Side-chain substitutions in a minibinder directed at RsmD

The target is the bacterial 16S rRNA (guanine(966)-N(2))-methyltransferase RsmD.

Target sequence: MRVIAGTYGGRTLKAPPGANTRPTSDRVRESLFSILGDRIDEARVLDLFAGSGALGLEALSRGATDVTFVDDNRGAITAIKGNLAALKATAQVRQTDALKFLHAASAGGAQYDLVFLDPPYRLAERLAPPLSEALPAVLAPGAVAVAESDRRAPLALDLPLKDERRYGDTLIRIYGP

Starting binder sequence: MTEEQRAYQEKLRGRRESAQRSLRIARRKVAASPGDEEKRKRLALTEEVLELYERLLAELAAQ

Predicted complex (target, then binder):
């Protein structure tokens, strides 16, 4: 797994130790970031359920101004911090529950231009309603939320759907506010 | 002003600041790509959202 393009293009990323998660393939990431285009430029990015941080790190490499990584798993946080250190990059890294983070961010008036949502496969259905309720408050004008899921258990948010792409068993949905 | 009203005011100020930043960026992106209809729509949305937060803050200040 690597950063594909931008400042850190070609750099190898470490995965969380002992993780039973499926990382987004390089091909899926390349296609997704092509669709996002210049939306990445100067974006404030929130990588919820960040894992190794591959999505947020790709955004940072392609010109995002600020990236916040959120994951409740200690191994994921260790991997994200290790990857940031190896790249000599700076970003916010928060070990906390995604919904707890969203509620705190909303209370403080924080807003993001781009939110990545890649929850564990088994949790997607359960998390969709509370994520749908919490996300609008933190989405800046013109922002998008990018939901990655298994197409057999999609993350179906109750937000305006702008785009949907399928890559084998991987489903990408792009929602607006 | 109550504690709840102060918390709400702080939240709105953060959102206004965010919308002001978004407006500066949206204006620059439209200027760089004048024919891009999606960028123009994002600019208009940002303008509407900023106006809302300015109005809500003004209403709180008038209490």
């Amino acid at each position: 797994m690597r950063v594909i393009a931008g400042t850190y293009g070609g750099r190898t990323l470490k995965a969380p130790p002992g993780a039973n998660t499926r990382p987004t393939s390089d091909r899926v990431r390349e296609s997704l970031f092509s669709i996002l285009g210049d939306r990445i430029d100067e974006a404030r990015v929130l990588d919820l359920f960040a894992g190794s941080g591959a999505l947020g790190l790709e955004a940072l490499s392609r010109g995002a101004t600020d990236v916040t990584f959120v994951d409740d798993n200690r191994g994921a946080i260790t991997a994200i911090k290790g990857n940031l250190a190896a790249l000599k990059a700076t970003a916010q890294v928060r070990q906390t529950d995604a919904l707890k983070f969203l509620h705190a961010a909303s209370a403080g008036g924080a807003q993001y231009d781009l939110v990545f949502l890649d929850p564990p496969y088994r949790l997607a259905e359960r998390l969709a309603p509370p994520l749908s309720e919490a996300l609008p408050a933190v989405l800046a004008p013109g922002a998008v939320a990018v939901a990655e899921s298994d197409r057999r258990a999609p993350l179906a948010l109750d937000l305006p759907l702008k785009d949907e792409r399928r890559y084998g068993d991987t489903l990408i949905r792009i929602y607006g506010p | 002003m109550t504690e709840e009203q102060r918390a709400y005011q702080e939240k709105l100020r953060g959102r206004r600041e965010s919308a002001q930043r978004s407006l500066r960026i949206a204006r620059r992106k439209v200027a760089a790509s004048p024919g891009d209809e999606e960028k123009r729509k994002r600019l208009a949305l940002t303008e509407e959202v900023l106006e809302l937060y300015e109005r809500l803050l003004a209403e709180l200040a008038a209490q």

The structures discussed here are models, so every effect on binding is a prediction and not a measurement.

The mutant K29A+R42H+L45M is expected to hurt binding relative to the starting design, which remains the current lead. In the lead, Lys29 of the binder's first helix hydrogen-bonds to the backbone of target Asp38 and Asp41. On the second helix, Arg42 rests against target Arg39 and Gly142, and Leu45 against Pro141. Alanine cannot make the lysine's hydrogen bonds, but the mutant has no reliable pose and the three effects cannot be separated.

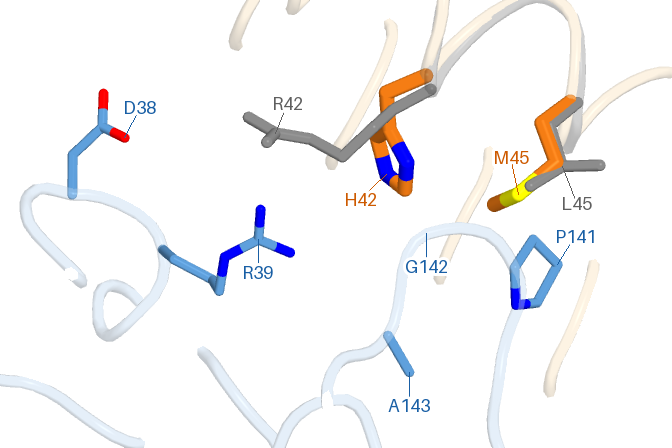
R42H and L45M, overlaid on the earlier pose near target Arg39, Pro141 and Gly142, with old side chains in gray, new ones in orange and target residues in blue. Each close-up shows one of several predicted models, with close polar atoms joined by dashes; some don't hold up in repeat predictions, and the text doesn't count them.

R42K, made alone, is also expected to hurt. Binder Arg42 lies close to the like charge of target Arg39. Lysine preserves that charge while giving up the broad guanidinium group, so it may lose contact area without relieving any repulsion. The mutant cannot be placed on the target with confidence.

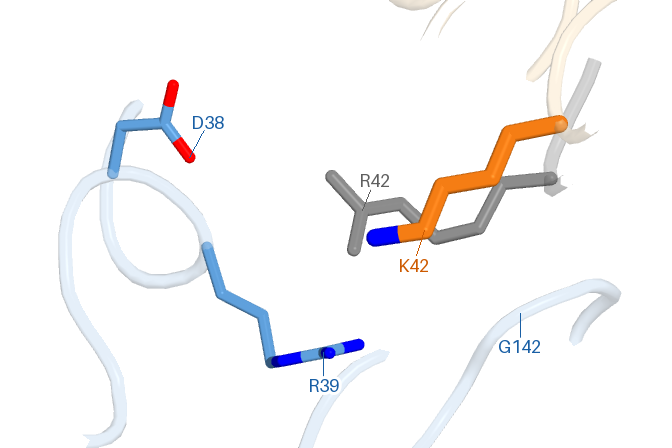
R42K beside target Asp38, Arg39 and Gly142.

For R15V+R28G+L45T, the expected effect is again to hurt binding. Binder Arg15 lies against target Gln111 and Ala137 and hydrogen-bonds to the Ala137 backbone, while binder Arg28 forms a salt bridge with target Glu42. Valine and glycine can replace neither polar interaction, and threonine offers Pro141 less hydrocarbon than Leu45 does. Any of these could matter, as no dependable pose emerges.

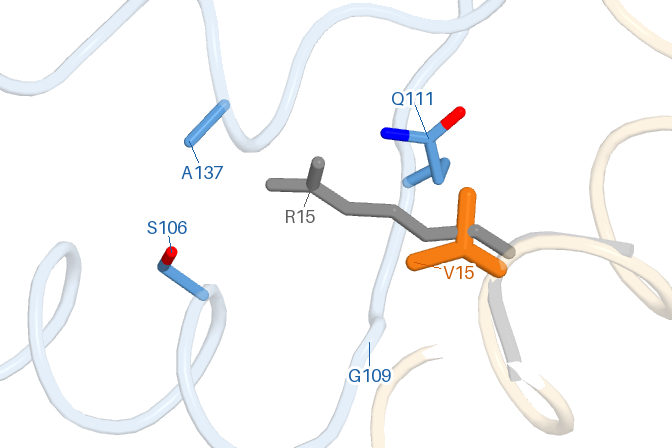
R15V, overlaid on the earlier pose near target Gly109, Gln111 and Ala137.

Combining S18K+E38A is expected to hurt. Ser18, on the binder's first helix, hydrogen-bonds to target Arg44 and sits against Gln111, whereas binder Glu38 only grazes target Lys162. A long, positive side chain beside Arg44 is a plausible source of trouble, although the mutant's placement is uncertain and the substitution is not tested alone.

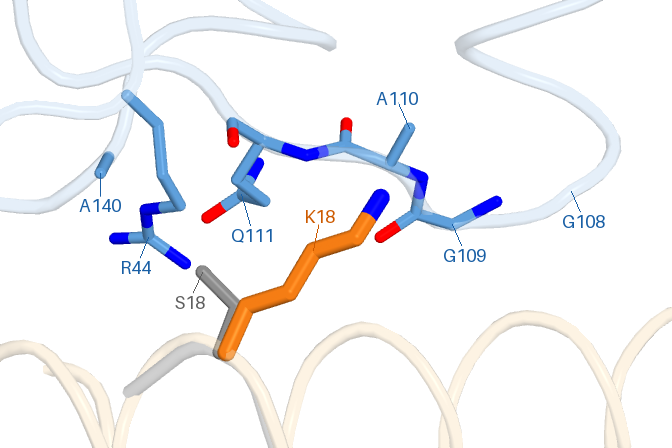
S18K, overlaid on the earlier pose near target Arg44, Gly109 and Gln111.

S18T+K39R is expected to hurt as well. Threonine retains the hydroxyl of binder Ser18, and arginine retains the charge with which binder Lys39 pairs with target Asp38, yet no convincing pose results. Side-chain shape may therefore matter at one or both sites, beyond the chemical group presented.

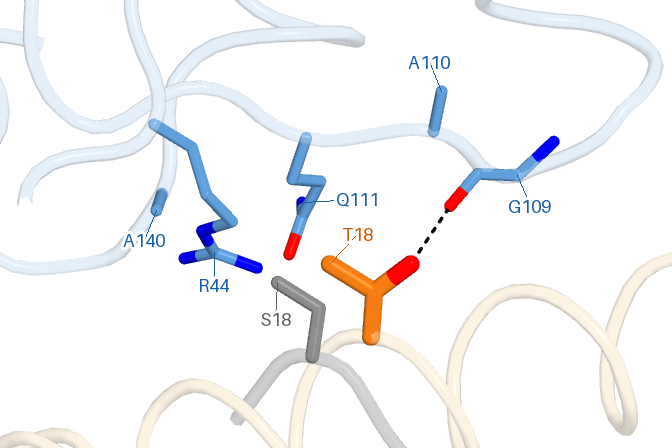
S18T near target Arg44, Gln111 and Ala140.

The substitutions R15Q+I25M+V49D are together expected to hurt. Glutamine is shorter than binder Arg15 and may not reach the backbone of target Ala137. Aspartate puts a charge where binder Val49 presents a nonpolar surface to the ring of target Pro141, and binder Ile25 has only a marginal contact with target Glu42. With the mutant's pose unresolved, the first two are suspects and no more.

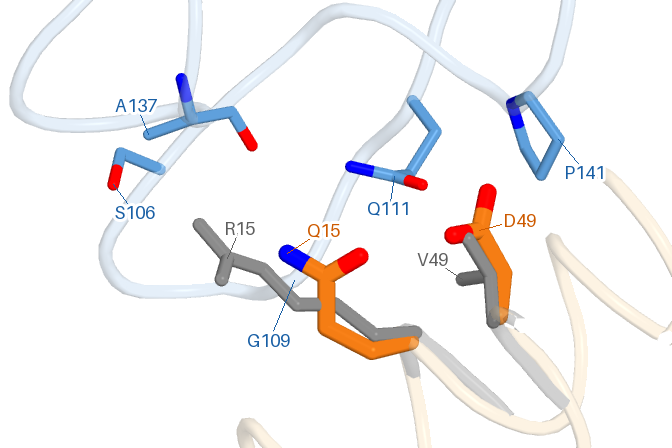
R15Q and V49D, overlaid on the earlier pose near target Gln111, Ala137 and Pro141.

On its own, K39F is expected to hurt. Lys39, on the binder's second helix, makes a salt bridge with target Asp38, and a phenyl ring offers that carboxylate neither a positive charge nor a conventional hydrogen bond. The model finds no trustworthy arrangement, consistent with a useful role for the ion pair.

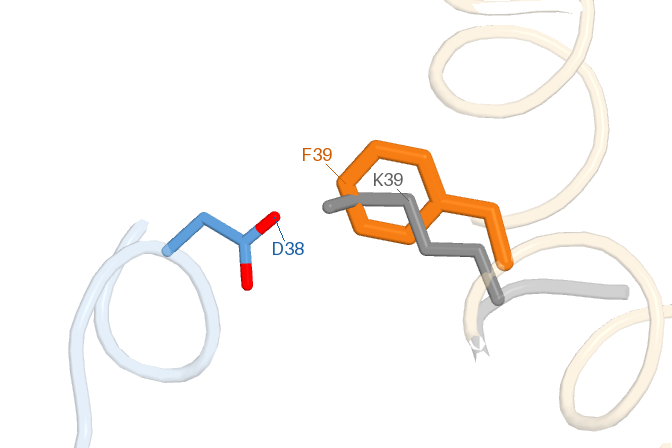
K39F beside target Asp38.

K11M is expected to help, and this mutant becomes the current lead. Like the lysine before it, Met11 on the binder's first helix lies against target Ala107. Methionine has a similar reach without the charge, which probably suits the alanine's methyl group better. Other contacts shift too: the backbone of binder Ser18 gains a hydrogen bond to target Arg44, and binder Arg21 exchanges its salt bridge to Asp113 for one to Asp66. The benefit may thus be partly indirect.

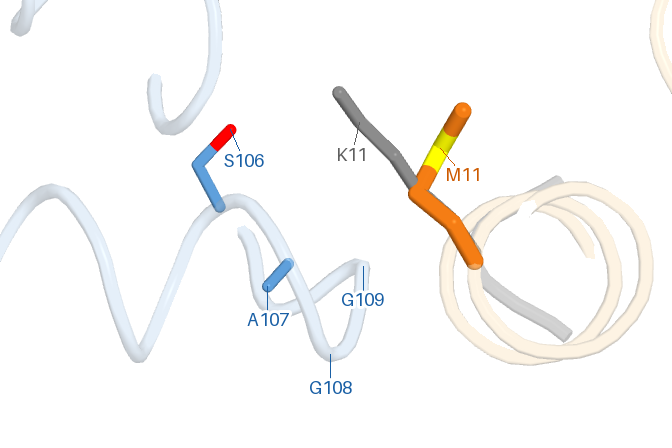
K11M near target Ser106, Ala107 and Gly108.

Against this lead, S18Y+K29R is expected to hurt considerably. Tyrosine needs far more room than binder Ser18 takes up beside target Arg44 and Gln111. Arginine can donate hydrogen bonds, but perhaps not in the geometry that binder Lys29 adopts at the backbone of target Asp38 and Asp41. The mutant lacks a credible pose, and neither substitution can be singled out.

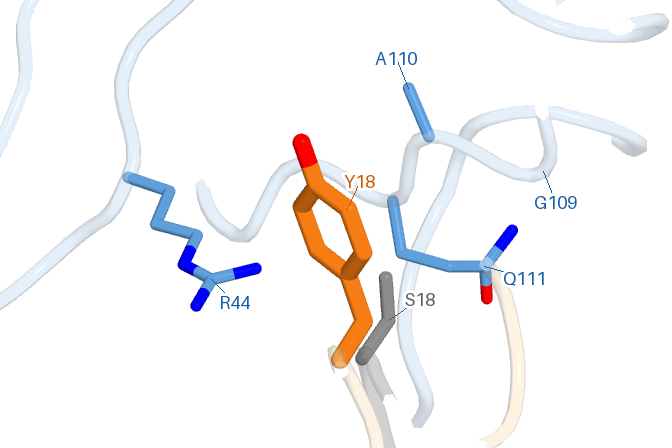
S18Y near target Arg44, Gly109 and Gln111.

M11A is likewise expected to hurt a great deal. Alanine is probably too short to reproduce the contact between binder Met11 and target Ala107, and the complex is no longer modeled with confidence. Taken with K11M, this suggests that the position needs length as well as nonpolar character.

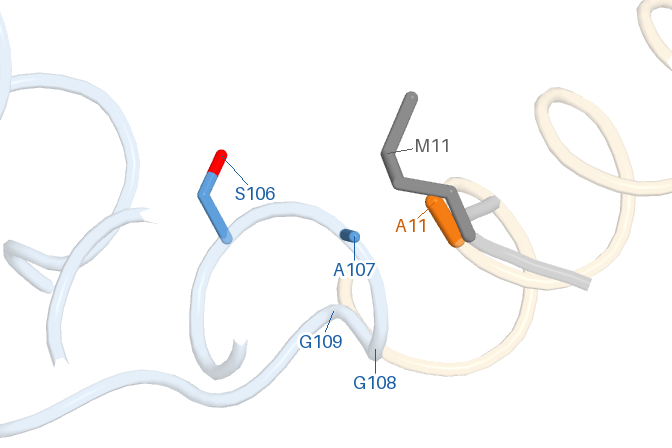
M11A near target Ala107, Gly108 and Gly109.

With E10D+R15Q+R28Y, binding is expected to be badly hurt. Binder Glu10 only brushes target Gly108, but Arg15 now lies against Gly109, shares a backbone-to-backbone hydrogen bond with it and still bonds to the Ala137 backbone. Tyrosine cannot sustain the salt bridge from binder Arg28 to target Glu42. The loss of one or both arginines is the likelier cause, though there is no reliable pose to confirm it.

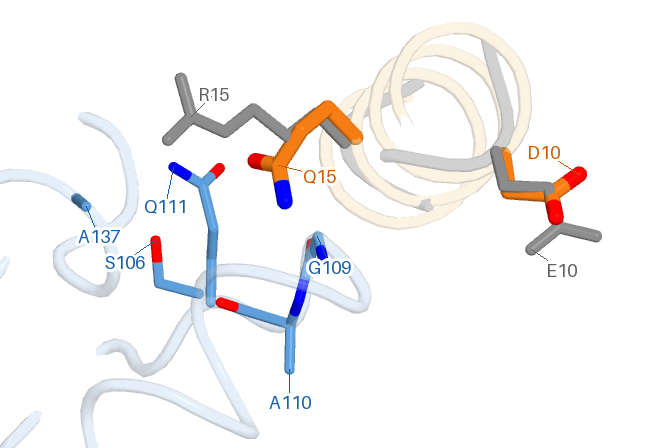
R15Q and E10D, overlaid on the earlier pose near target Gly109, Gln111 and Ala137.

The single substitution R21L is expected to hurt severely. Arg21, on the binder's first helix, lies against the like-charged target Arg44 while forming a salt bridge with Asp66. Leucine removes the possible repulsion, but also all capacity for polar side-chain interactions, and the mutant's position becomes uncertain. A purely aliphatic residue appears ill suited to this polar patch.

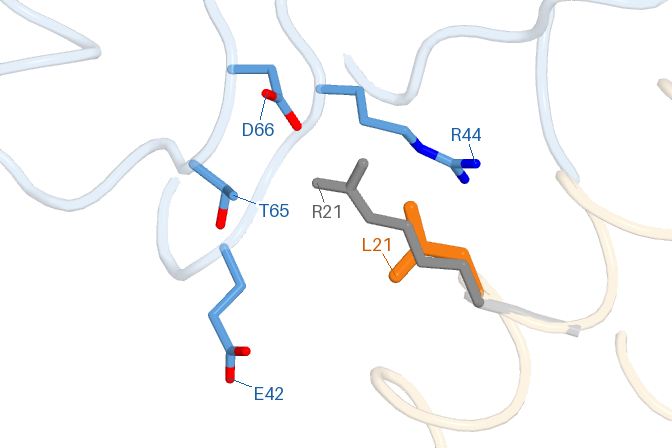
R21L, overlaid on the earlier pose near target Glu42, Arg44, Thr65 and Asp66.

I25V is expected to help and is carried forward in a new lead. Binder Ile25 by now rests against target Glu42, and valine keeps that contact with one carbon fewer. The smaller side chain may fit more easily, but the contacts themselves do not explain the gain.

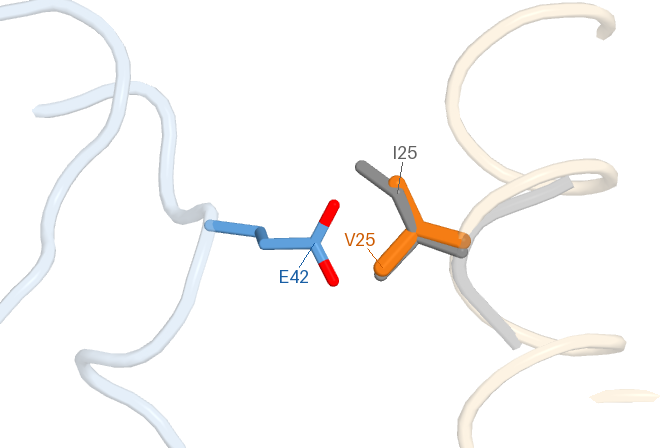
I25V beside target Glu42.

Introducing G14N+S18Q is expected to hurt. In the current lead, binder Gly14 skims target Gly108 and Gly109, and Ser18 engages Arg44 and Gln111. The mutant adopts a different pose, in which neither new residue holds a consistent contact with the target. Larger side chains at one or both positions may prevent the first helix from approaching so closely.

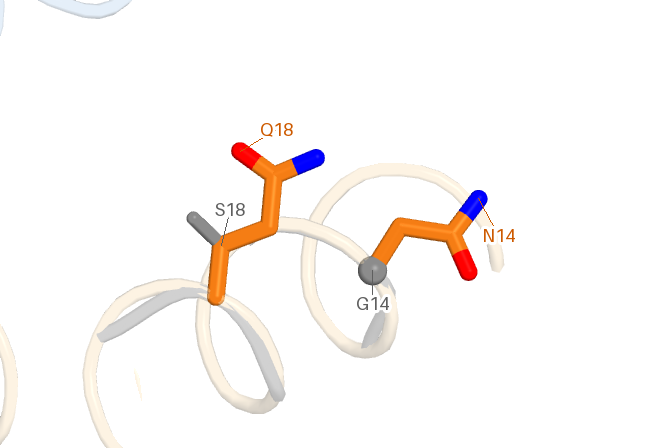
S18Q and G14N, with the old binder overlaid on the new pose and no target residue near enough to draw.

R13E+A32K is expected to help, and both substitutions pass into the lead. Neither binder position makes a persistent contact with the target, before or after, so the interface offers no explanation. An effect on the binder's own helix or charge distribution is conceivable, but cannot be assigned to either residue.

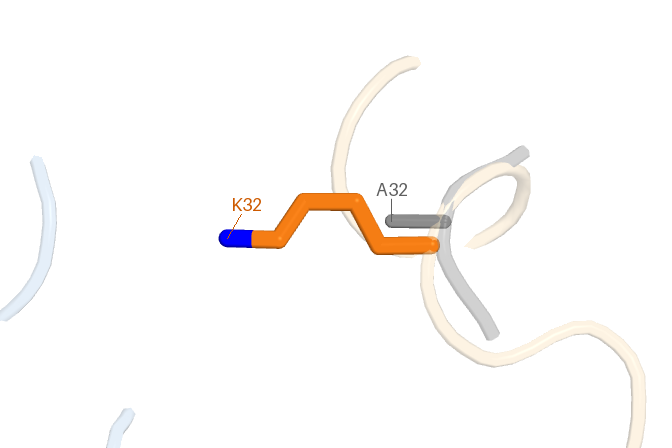
A32K, with no target residue near enough to draw.

E10D alone is expected to leave binding essentially unchanged, and it is not retained. Glutamate and aspartate at this binder position both make only a glancing contact with target Gly108. This tolerance, although seen in a later lead, supports the inference that the arginine substitutions account for the outcome of E10D+R15Q+R28Y.

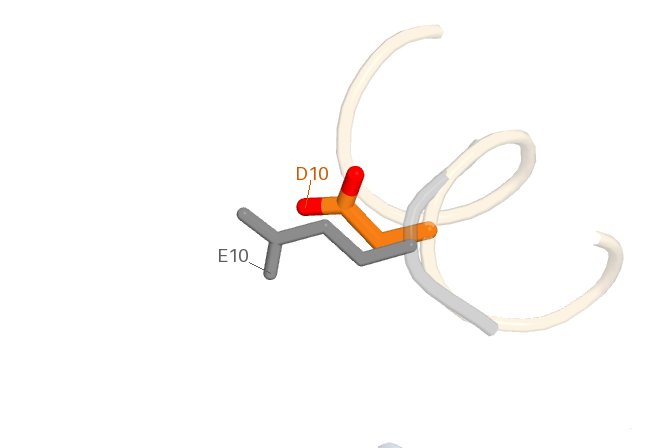
E10D, with no target residue near enough to draw.

R42L is expected to help greatly, and it joins the current lead. Binder Arg42 touches target Gly142 but holds its charge close to target Arg39. Leucine removes that charge and settles against Pro141 instead, plausibly trading repulsion for a nonpolar contact. This reading fits R42K, which keeps the charge, and the earlier mutant containing the polar histidine, although other substitutions confound that case.

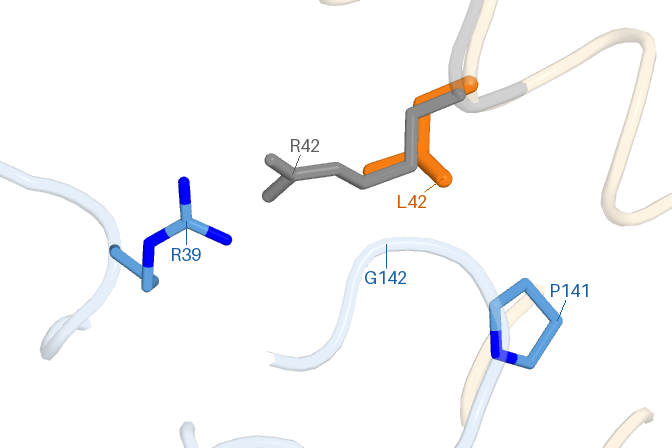
R42L near target Arg39, Pro141 and Gly142.

Together, R21Y+L45R+T46I are expected to help, and all three are kept. Binder Tyr21 gives up the salt bridge to target Asp66, but lies against Arg44 without a like charge, contacts Thr65, and hydrogen-bonds to both Thr65 and the Glu42 backbone. Unlike leucine, tyrosine can combine a broad surface with polar bonding. On the second helix, Ile46 sits against target Pro141, which threonine only grazed, and Leu42 adds a contact with Gly142. Arg45 touches Pro141 and Gly142 only lightly, where leucine had rested on the proline. The individual contributions are unknown.

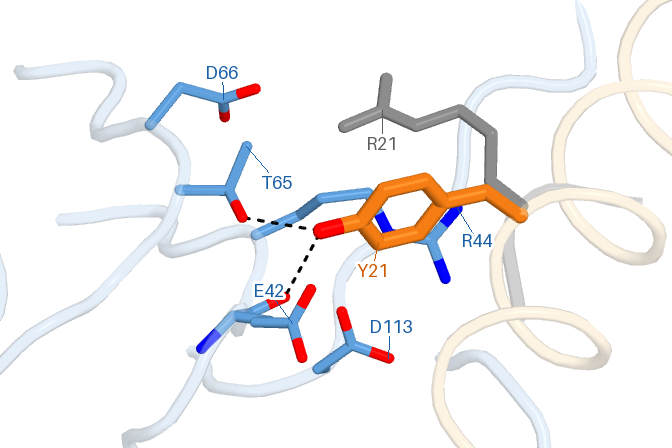
R21Y near target Glu42, Arg44, Thr65 and Asp66.

The best design overall is this mutant, which carries K11M+R13E+R21Y+I25V+A32K+R42L+L45R+T46I. Its interface is modeled with confidence, and it is predicted to bind far better than the starting design.

Final binder sequence: MTEEQRAYQEMLEGRRESAQYSLRVARRKVAKSPGDEEKRKLLARIEEVLELYERLLAELAAQ

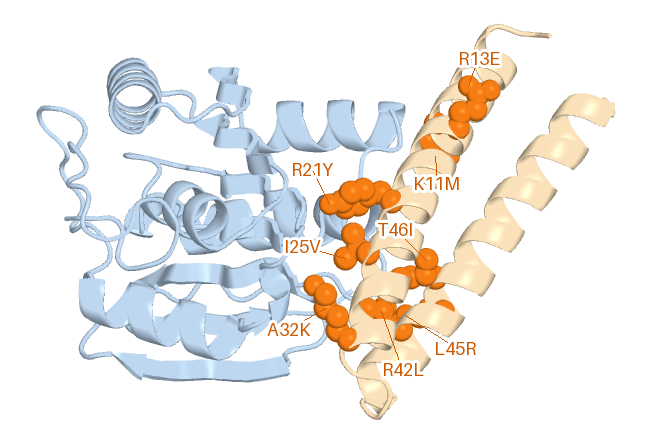
The whole final complex, with the target in pale blue, the binder in pale orange and side chains that differ from the start as orange spheres.

The predictions favor a binder that pairs nonpolar contacts at two sites on RsmD with polar interactions elsewhere. A long, uncharged side chain, binder Met11, suits target Ala107. The target loop at Pro141 and Gly142 is met by the aliphatic Leu42, Ile46 and Val49 of the second helix, with leucine at position 42 the best supported by a single substitution.

Around target Arg44, the favored design keeps the small, hydrogen-bonding Ser18 and Ser22 and adds Tyr21, while the compact Val25 rests on target Glu42. It also retains four basic residues: Arg15 for the backbone of target Ala137, Arg28 for target Glu42, Lys29 for the backbone of Asp38 and Asp41, and Lys39 for the Asp38 carboxylate. Of these, only Lys39 is tested in isolation.

The predictions disfavor a positive charge at binder position 42, a very short side chain at 11, leucine at 21 and phenylalanine at 39. They also argue against enlarging Ser18 or replacing Arg15, Arg28 or Lys29, though that evidence comes entirely from combined substitutions.